# Editing an antibody Fv against a DUF6894 protein

The target was a DUF6894 domain-containing protein from *Mesorhizobium alhagi*, possibly a single domain of it. The site spanned strand, helix and loop residues, both hydrophobic and acidic. All structures and binding effects described here were computed, and none was measured.

Target sequence: MPRYFYDLESNGQIVLDKEGLDLAGIDAARDEAIDALTTMFPELVADTDRRALAANVRGETGSLLFKVFLTIEVIRAH

Starting Fv: VH: QVQLKESGPGLVAPSQSLSITCTVSGLLFTFNVWNWVRQPPGKGLEWLGMIKPFGNTAYNSTLKSRLSISKDNSKSQIFLKMNSLQTIDDARYYCVRLGNSPKDPSYWGQGTLVTVSA VL: QAVVTQESALTTSPGETVTLTCRSSTGAVTTRHLVNWVQEKPDHLFTGLIGATSNRFPGVPARFSGSLIGDKAALTITGAQTEDEAIYFCALRTSSSAVFGGGTKLTVL

The predicted pose of the binder on its target:
Amino acid sequence: MPRYFYDLESNGQIVLDKEGLDLAGIDAARDEAIDALTTMFPELVADTDRRALAANVRGETGSLLFKVFLTIEVIRAH
Amino acid sequence: QVQLKESGPGLVAPSQSLSITCTVSGLLFTFNVWNWVRQPPGKGLEWLGMIKPFGNTAYNSTLKSRLSISKDNSKSQIFLKMNSLQTIDDARYYCVRLGNSPKDPSYWGQGTLVTVSA
Amino acid sequence: QAVVTQESALTTSPGETVTLTCRSSTGAVTTRHLVNWVQEKPDHLFTGLIGATSNRFPGVPARFSGSLIGDKAALTITGAQTEDEAIYFCALRTSSSAVFGGGTKLTVL
Repeated sequence: MPRYFYDLESNGQIVLDKEGLDLAGIDAARDEAIDALTTMFPELVADTDRRALAANVRGETGSLLFKVFLTIEVIRAH
Repeated sequence: QVQLKESGPGLVAPSQSLSITCTVSGLLFTFNVWNWVRQPPGKGLEWLGMIKPFGNTAYNSTLKSRLSISKDNSKSQIFLKMNSLQTIDDARYYCVRLGNSPKDPSYWGQGTLVTVSA
Repeated sequence: QAVVTQESALTTSPGETVTLTCRSSTGAVTTRHLVNWVQEKPDHLFTGLIGATSNRFPGVPARFSGSLIGDKAALTITGAQTEDEAIYFCALRTSSSAVFGGGTKLTVL
């Protein structure tokens, strides 16, 4: 099974994944990134009206394959 | 297969420091909030603290001055350090991931027993 | 600092419905507390049952359900079985804390 690496990014901070996960293919890797980001959301504290998280998914060569973003924005009427 | 495994010293002398390591496998380590929880003999569960994905920590307010939680993302390890142990700190210590949904269940380690005695 | 209170002990019989409750000293328990329920069986075996108030984890029998009743969180076992004899803890969470209740010892006779 191919191995995929998931770096977590927010507001310029990046946490590198050096361990990775073996998954069936790129569609499974995308679904895992989506699940991981949505799982984090209940655990987070918003201290601004906008929050953005990204999972940067890399292949075995270290090259970026794709990114998944989760963005929450509070738009105030005034 | 998700596994959380605590490794600790077993026996600690009074007034010394406790260090416990939790090693995690089977899920994305860096995306999780990790908790430390203890259970004294014959008693209930006491939350000690947590560490968030980007390294921010929070602690049980009654124990905060004695606790330090850290992690090593490259080794998928969480660390608990507790200073100034006394016999009231006798407990089984657990690393825990508290879940929210069927895709995000809770995981508990088997715990490691810590006994404070001379 | 919140104190989370549970019944210390409850007794039920096989086939009966029993409800365990979880109360906070700081006010009503809401969905923002992301209530967790965990079961402890002998030899320190902890099994997560429910998260986020009502979401049952995989492999947990359908007789277990979580809800809010009035100001409290509740764990209901519909049709209790002898294997459900255990200690049950709730946890109330925020972004910076998790507070466990004292635990309810459930006896099934």

The prefixes H: and L: mark the binder's heavy and light chains, and unprefixed residues belong to the target. Numbering is sequential along each chain rather than by an antibody scheme. Each variant was built on, and compared with, the best design so far.

## H:L27Q, H:D104Q and L:S95G

Together, H:L27Q, H:D104Q and L:S95G were predicted to be neutral. Position H:27 in CDR-H1 still only grazed L21, and H:Q104 in CDR-H3 lay against T39 as aspartate had. Glycine in CDR-L3 gave up serine's contact with V45, and framework H:N73 left V15. These positions appeared tolerant, but the starting design was kept.

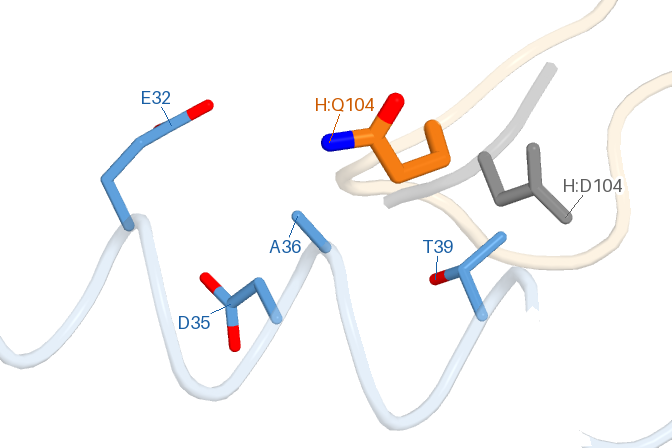
H:D104Q near E32, D35, A36 and T39, with the old side chain gray, the new one orange and target residues blue. These views use one predicted model apiece and draw its polar contacts as dashes; some don't hold up in repeat predictions, and the text doesn't count them.

## H:L28M, H:F31Y and H:D104G

The variant with H:L28M, H:F31Y and H:D104G ranked about the same and was not kept. In CDR-H1, flexible methionine retained leucine's contacts with Y6 and L21 and also reached E32 and A36. Tyrosine occupied phenylalanine's pocket, formed by Y6, L8, A36, L37, M40 and A55, and added a hydrogen bond to the D7 backbone. Weaker contact at T39 and the loss of H:N73 against V15 may have offset these additions.

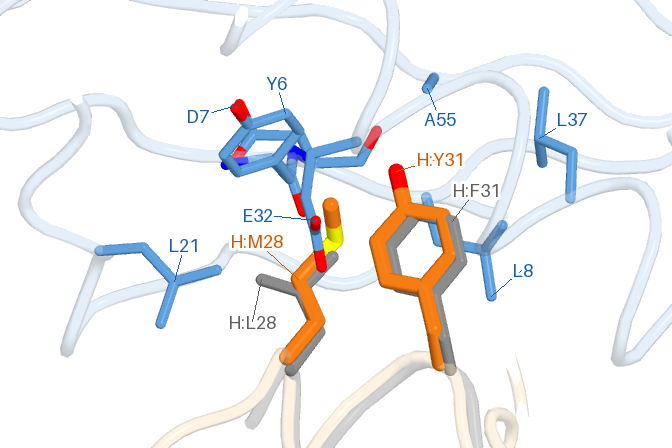
H:F31Y and H:L28M with Y6, D7, L8 and L21.

## H:T30A, H:F31Y and H:F54L

H:T30A, H:F31Y and H:F54L gave a predicted gain and were carried forward. The pose shifted, and H:Y31 now hydrogen-bonded to the backbone of both Y6 and D7, plausibly satisfying polar groups within a hydrophobic pocket. Alanine at H:30 loosened the contact with V15. In CDR-H2, phenylalanine had lain along L8, S10 and V15, whereas leucine met M40, E43 and L53. The H:G26 backbone replaced H:S76 in bonding to E19. Since H:F31Y had also appeared in a neutral variant, its benefit may have depended on the accompanying edits.

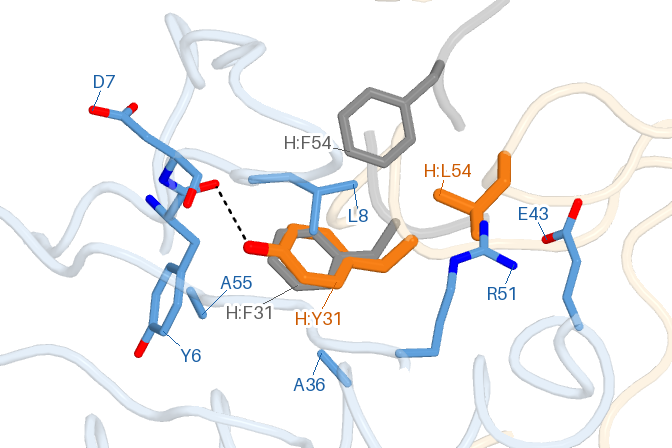
H:F31Y and H:F54L with Y6, D7, L8 and E43.

## H:V33A, H:K52Q and H:K103N

The predicted effect of H:V33A, H:K52Q and H:K103N was positive, and this variant became the best design so far. Glutamine in CDR-H2 kept lysine's contact with E43 and added a hydrogen bond to its backbone. H:A33 in CDR-H1 brushed E43, where valine had lacked a steady partner, and H:L54 reached L44. Asparagine in CDR-H3 gave up a salt bridge to D35, suggesting that this charge pair was dispensable.

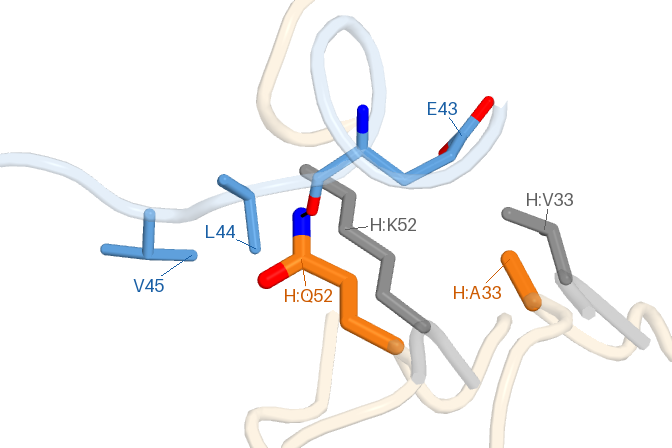
H:K52Q and H:V33A beside E43, L44 and V45.

## H:L28F, H:P53I and L:R93F

H:L28F, H:P53I and L:R93F produced a large predicted loss, with no reliable binding pose. H:L28 had rested on Y6, L21 and E32, and H:P53 in CDR-H2 on M40. Phenylalanine in CDR-L3 could not replace the salt bridge from L:R93 to E43. Added bulk, altered loop shape or the missing charge could each have contributed.

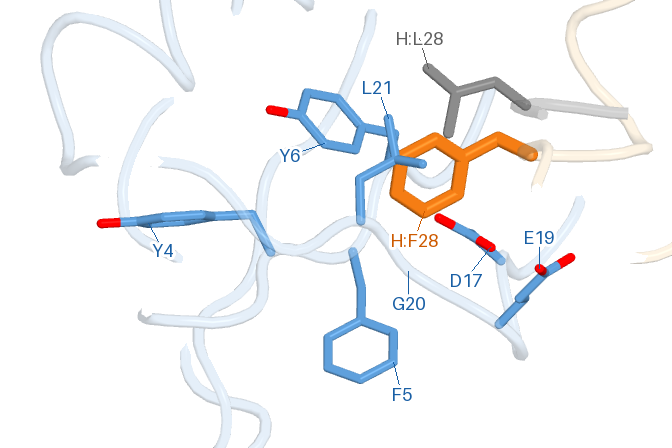
H:L28F, overlaid on the earlier design's pose, near Y6, D17 and L21.

## H:Y31G, H:A33L and H:N56L

The combination of H:Y31G, H:A33L and H:N56L was predicted to be strongly deleterious, and its placement was uncertain. Glycine removed the ring and hydroxyl that had engaged the pocket, the likeliest cause. H:A33 had only skimmed E43, and H:N56 in CDR-H2 had no persistent contact.

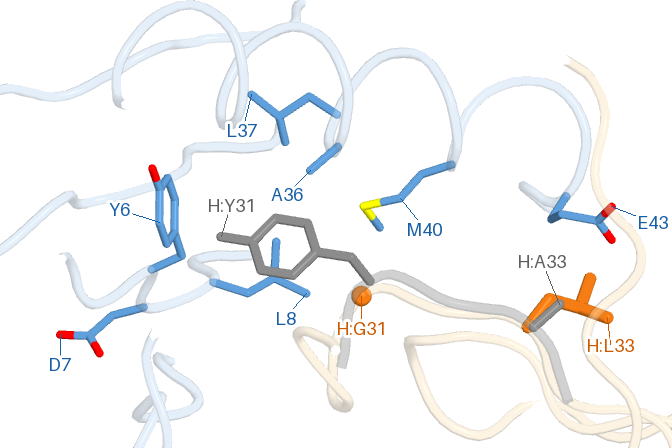
H:Y31G and H:A33L, overlaid on the earlier design's pose, with Y6, L8, M40 and E43.

## H:A33V, H:D104S and L:L34I

With H:A33V, H:D104S and L:L34I, the design ranked far worse. H:V33 and CDR-L1 residue L:I34 both pressed against E43, and H:S104 made fuller contact with T39. However, H:Q52 lost its bond to the E43 backbone, and H:L54 left L44. Crowding acidic E43 with branched hydrophobic groups may have been unfavorable.

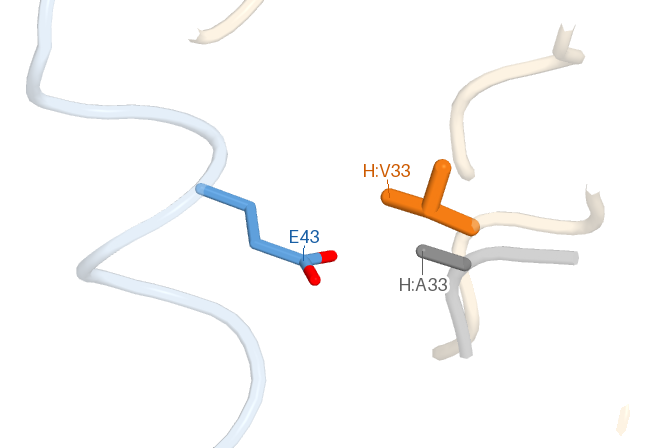
H:A33V next to E43.

## H:Y31W, H:Q52Y and H:R97H

H:Y31W, H:Q52Y and H:R97H were expected to reduce affinity. Tryptophan filled the same pocket and bonded to the Y6 backbone, but not to D7. H:Y52 touched E43 without glutamine's hydrogen bond, and H:H97 in CDR-H3 lost arginine's marginal contact with T39. New backbone bonds from H:L54 and H:G55 to E43 apparently did not compensate.

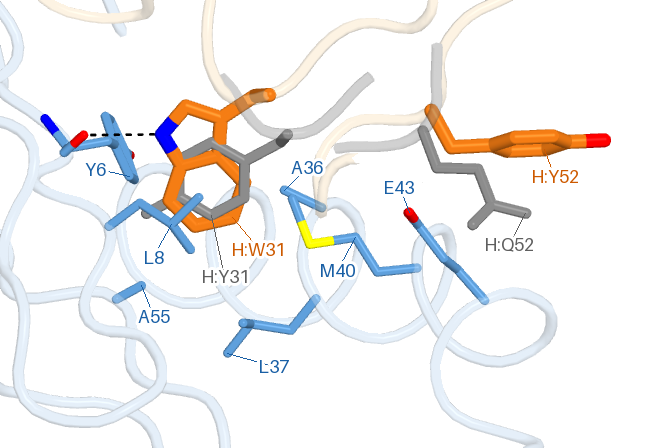
H:Y31W and H:Q52Y with Y6, L8, M40 and E43.

## H:L27S, H:N32Y and H:D104N

H:L27S, H:N32Y and H:D104N were predicted to be beneficial and were carried forward. Asparagine at H:32 in CDR-H1 had lacked a steady partner, whereas tyrosine settled on helix residues A36 and T39. The neighboring H:Y31 backbone also gained a hydrogen bond to T39. Positions H:27 and H:104 stayed peripheral, so the new ring was the most plausible contributor, although removing a negative charge near an acidic helix may also have helped.

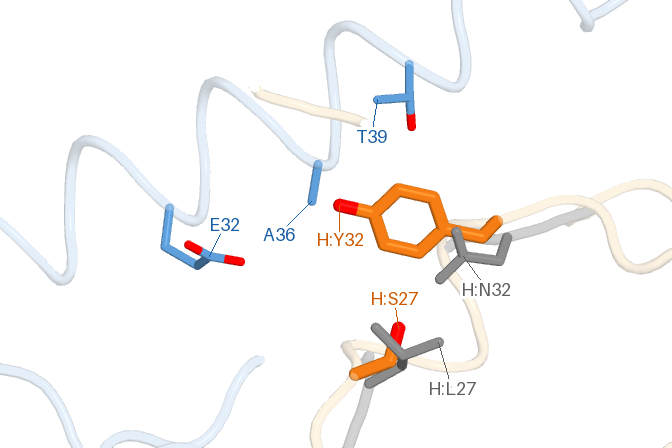
H:N32Y and H:L27S with E32, A36 and T39.

## H:G26W, H:L28F and H:L54Y

For H:G26W, H:L28F and H:L54Y, the predicted effect was strongly negative, and no dependable pose emerged. Rings replaced the leucines that had contacted Y6, L21 and M40, and may have been too bulky. Tryptophan may also have distorted the start of CDR-H1, where the glycine backbone had bonded to E19.

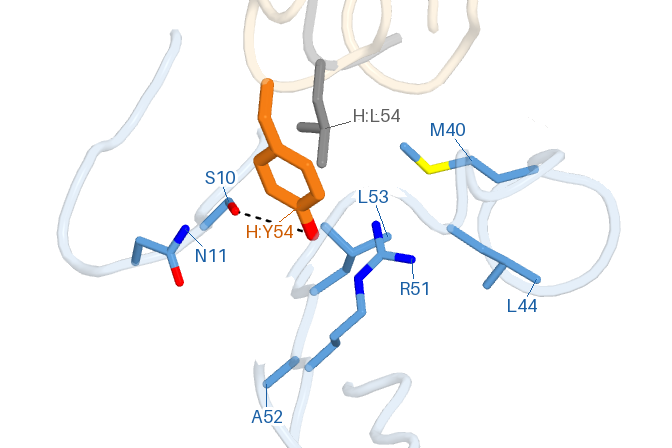
H:L54Y near M40, L44 and L53.

## H:G26K, H:Y31L and L:S95R

The variant carrying H:G26K, H:Y31L and L:S95R ranked far worse and could not be placed with confidence. Leucine was hydrophobic but lacked tyrosine's reach and its hydroxyl for bonding to Y6 and D7. The glycine beside E19 was again replaced, while L:S95 had only grazed P42.

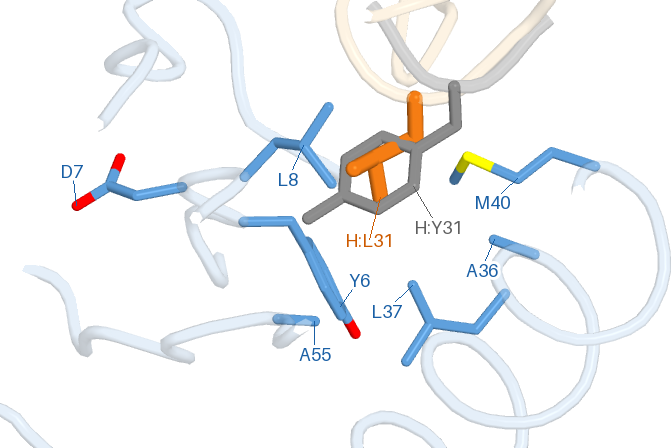
H:Y31L with Y6, D7, L8 and M40.

## H:L28Y, H:Q52I and H:N104S

H:L28Y, H:Q52I and H:N104S were expected to reduce affinity sharply, with the pose unresolved. H:Q52 and H:N104 had by then only marginal contacts, with E43 and T39 respectively. Suspicion therefore fell mainly on the ring at H:28, which may not have fitted against Y6 and L21 as leucine had.

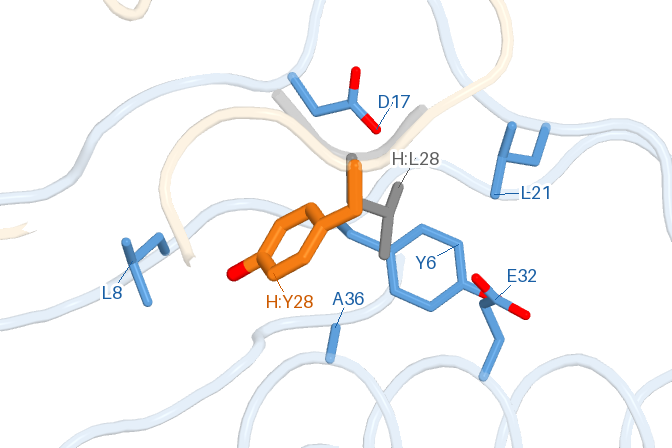
H:L28Y, overlaid on the earlier design's pose, near Y6, L21 and E32.

## H:Y31W, H:P53Q and H:L54E

A large predicted loss followed H:Y31W, H:P53Q and H:L54E, and the binding mode was uncertain. Tryptophan had occupied the pocket in an earlier variant, so the CDR-H2 edits probably added to the damage. They replaced both nonpolar contacts on M40 with polar groups, one of them negatively charged near E43.

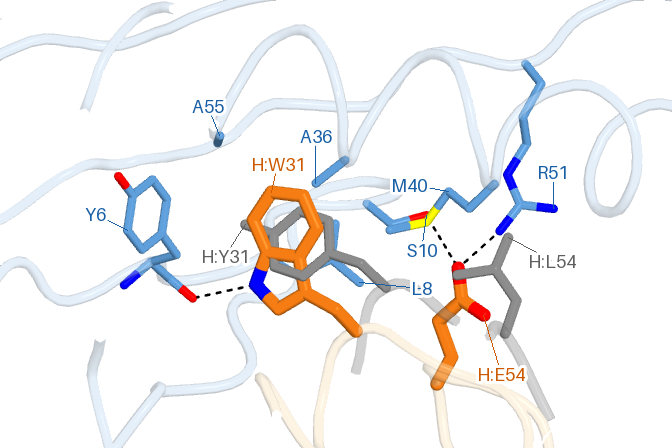
H:Y31W and H:L54E with Y6, L8 and M40.

## H:L28F, H:Y31F and H:L54F

Introducing H:L28F, H:Y31F and H:L54F was predicted to be highly deleterious and yielded no trustworthy pose. H:F31 lacked the hydroxyl that had bonded to Y6 and D7, and H:F54 enlarged a residue touching M40. Both had been accommodated in the starting design, which pointed to H:L28F or to a poor match with the intervening edits.

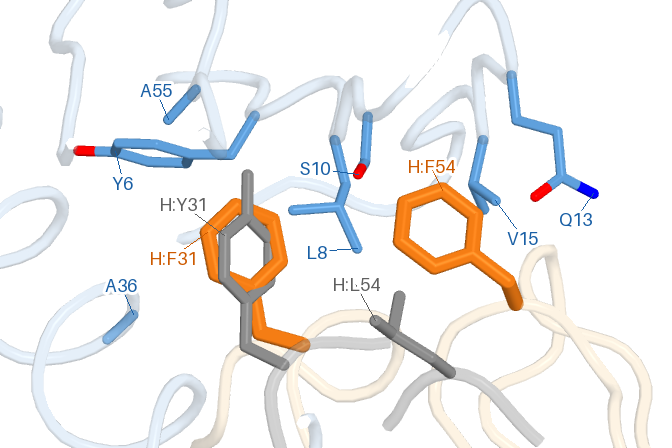
H:Y31F and H:L54F with Y6, L8, S10 and V15.

## H:S27Q, H:L28I and H:Y31K

The predicted effect of H:S27Q, H:L28I and H:Y31K was strongly negative, without a well-defined pose. Lysine in place of tyrosine would have put a charge into the hydrophobic pocket, probably at considerable cost. Isoleucine changed the branching next to Y6 and L21, while glutamine at the peripheral H:27 had previously been tolerated.

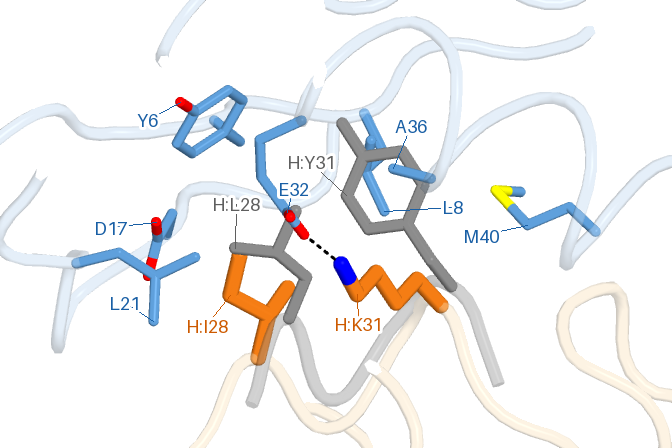
H:Y31K and H:L28I with Y6, L8, L21 and M40.

## H:Y32Q, H:P53Y and H:N104S

H:Y32Q, H:P53Y and H:N104S brought a large predicted loss. Glutamine did not hold tyrosine's contacts with A36 and T39, and the H:Y31 backbone bond to T39 disappeared. H:Y53 touched M40 as proline had, but H:L54 no longer did. Closer contact between H:S104 and T39, and a new bond from H:N103 to D35, apparently could not replace this helix coverage.

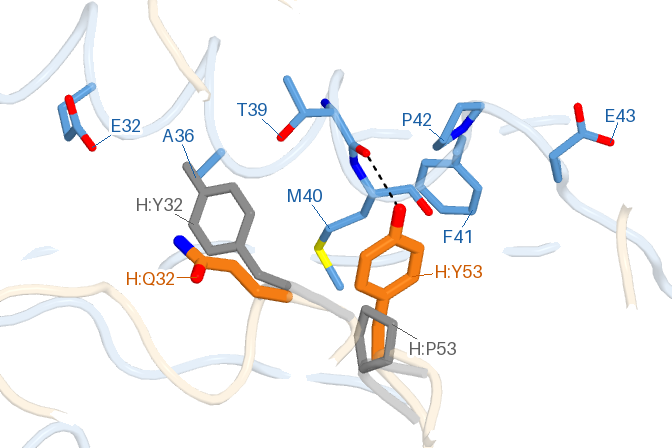
H:P53Y and H:Y32Q with A36, T39 and M40.

## Final design

The best design overall carried H:L27S, H:T30A, H:F31Y, H:N32Y, H:V33A, H:K52Q, H:F54L, H:K103N and H:D104N, with the light chain unchanged. It ranked far better than the start, and its interface was predicted with confidence.

Final Fv: VH: QVQLKESGPGLVAPSQSLSITCTVSGSLFAYYAWNWVRQPPGKGLEWLGMIQPLGNTAYNSTLKSRLSISKDNSKSQIFLKMNSLQTIDDARYYCVRLGNSPNNPSYWGQGTLVTVSA VL: QAVVTQESALTTSPGETVTLTCRSSTGAVTTRHLVNWVQEKPDHLFTGLIGATSNRFPGVPARFSGSLIGDKAALTITGAQTEDEAIYFCALRTSSSAVFGGGTKLTVL

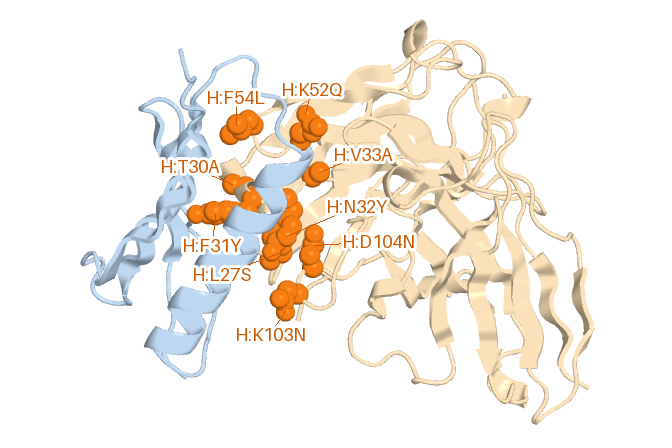
The final complex, with the target pale blue, the binder pale orange and side chains that differ from the start as orange spheres.

## What the predictions favored

Because edits came in groups, these preferences were inferred rather than isolated. CDR-H1 carried most of the interface. The predictions favored tyrosine at H:31, filling the hydrophobic pocket and bonding to the Y6 and D7 backbone, and another at H:32, covering A36 and T39. They also favored leucine at H:28 against Y6 and L21, with methionine tolerated, and glycine at H:26 beside E19. Compact, nonpolar H:P53 and H:L54 suited M40, while H:N73 on V15 and H:N103 on D35 completed the contacts.

The changes to avoid, as modelled, were rings at H:28, small, aliphatic or charged residues at H:31, replacement of H:P53, and hydrophobic crowding of E43. Overall, the predictions favored well-fitted nonpolar packing, anchored by hydrogen bonds to the target's backbone.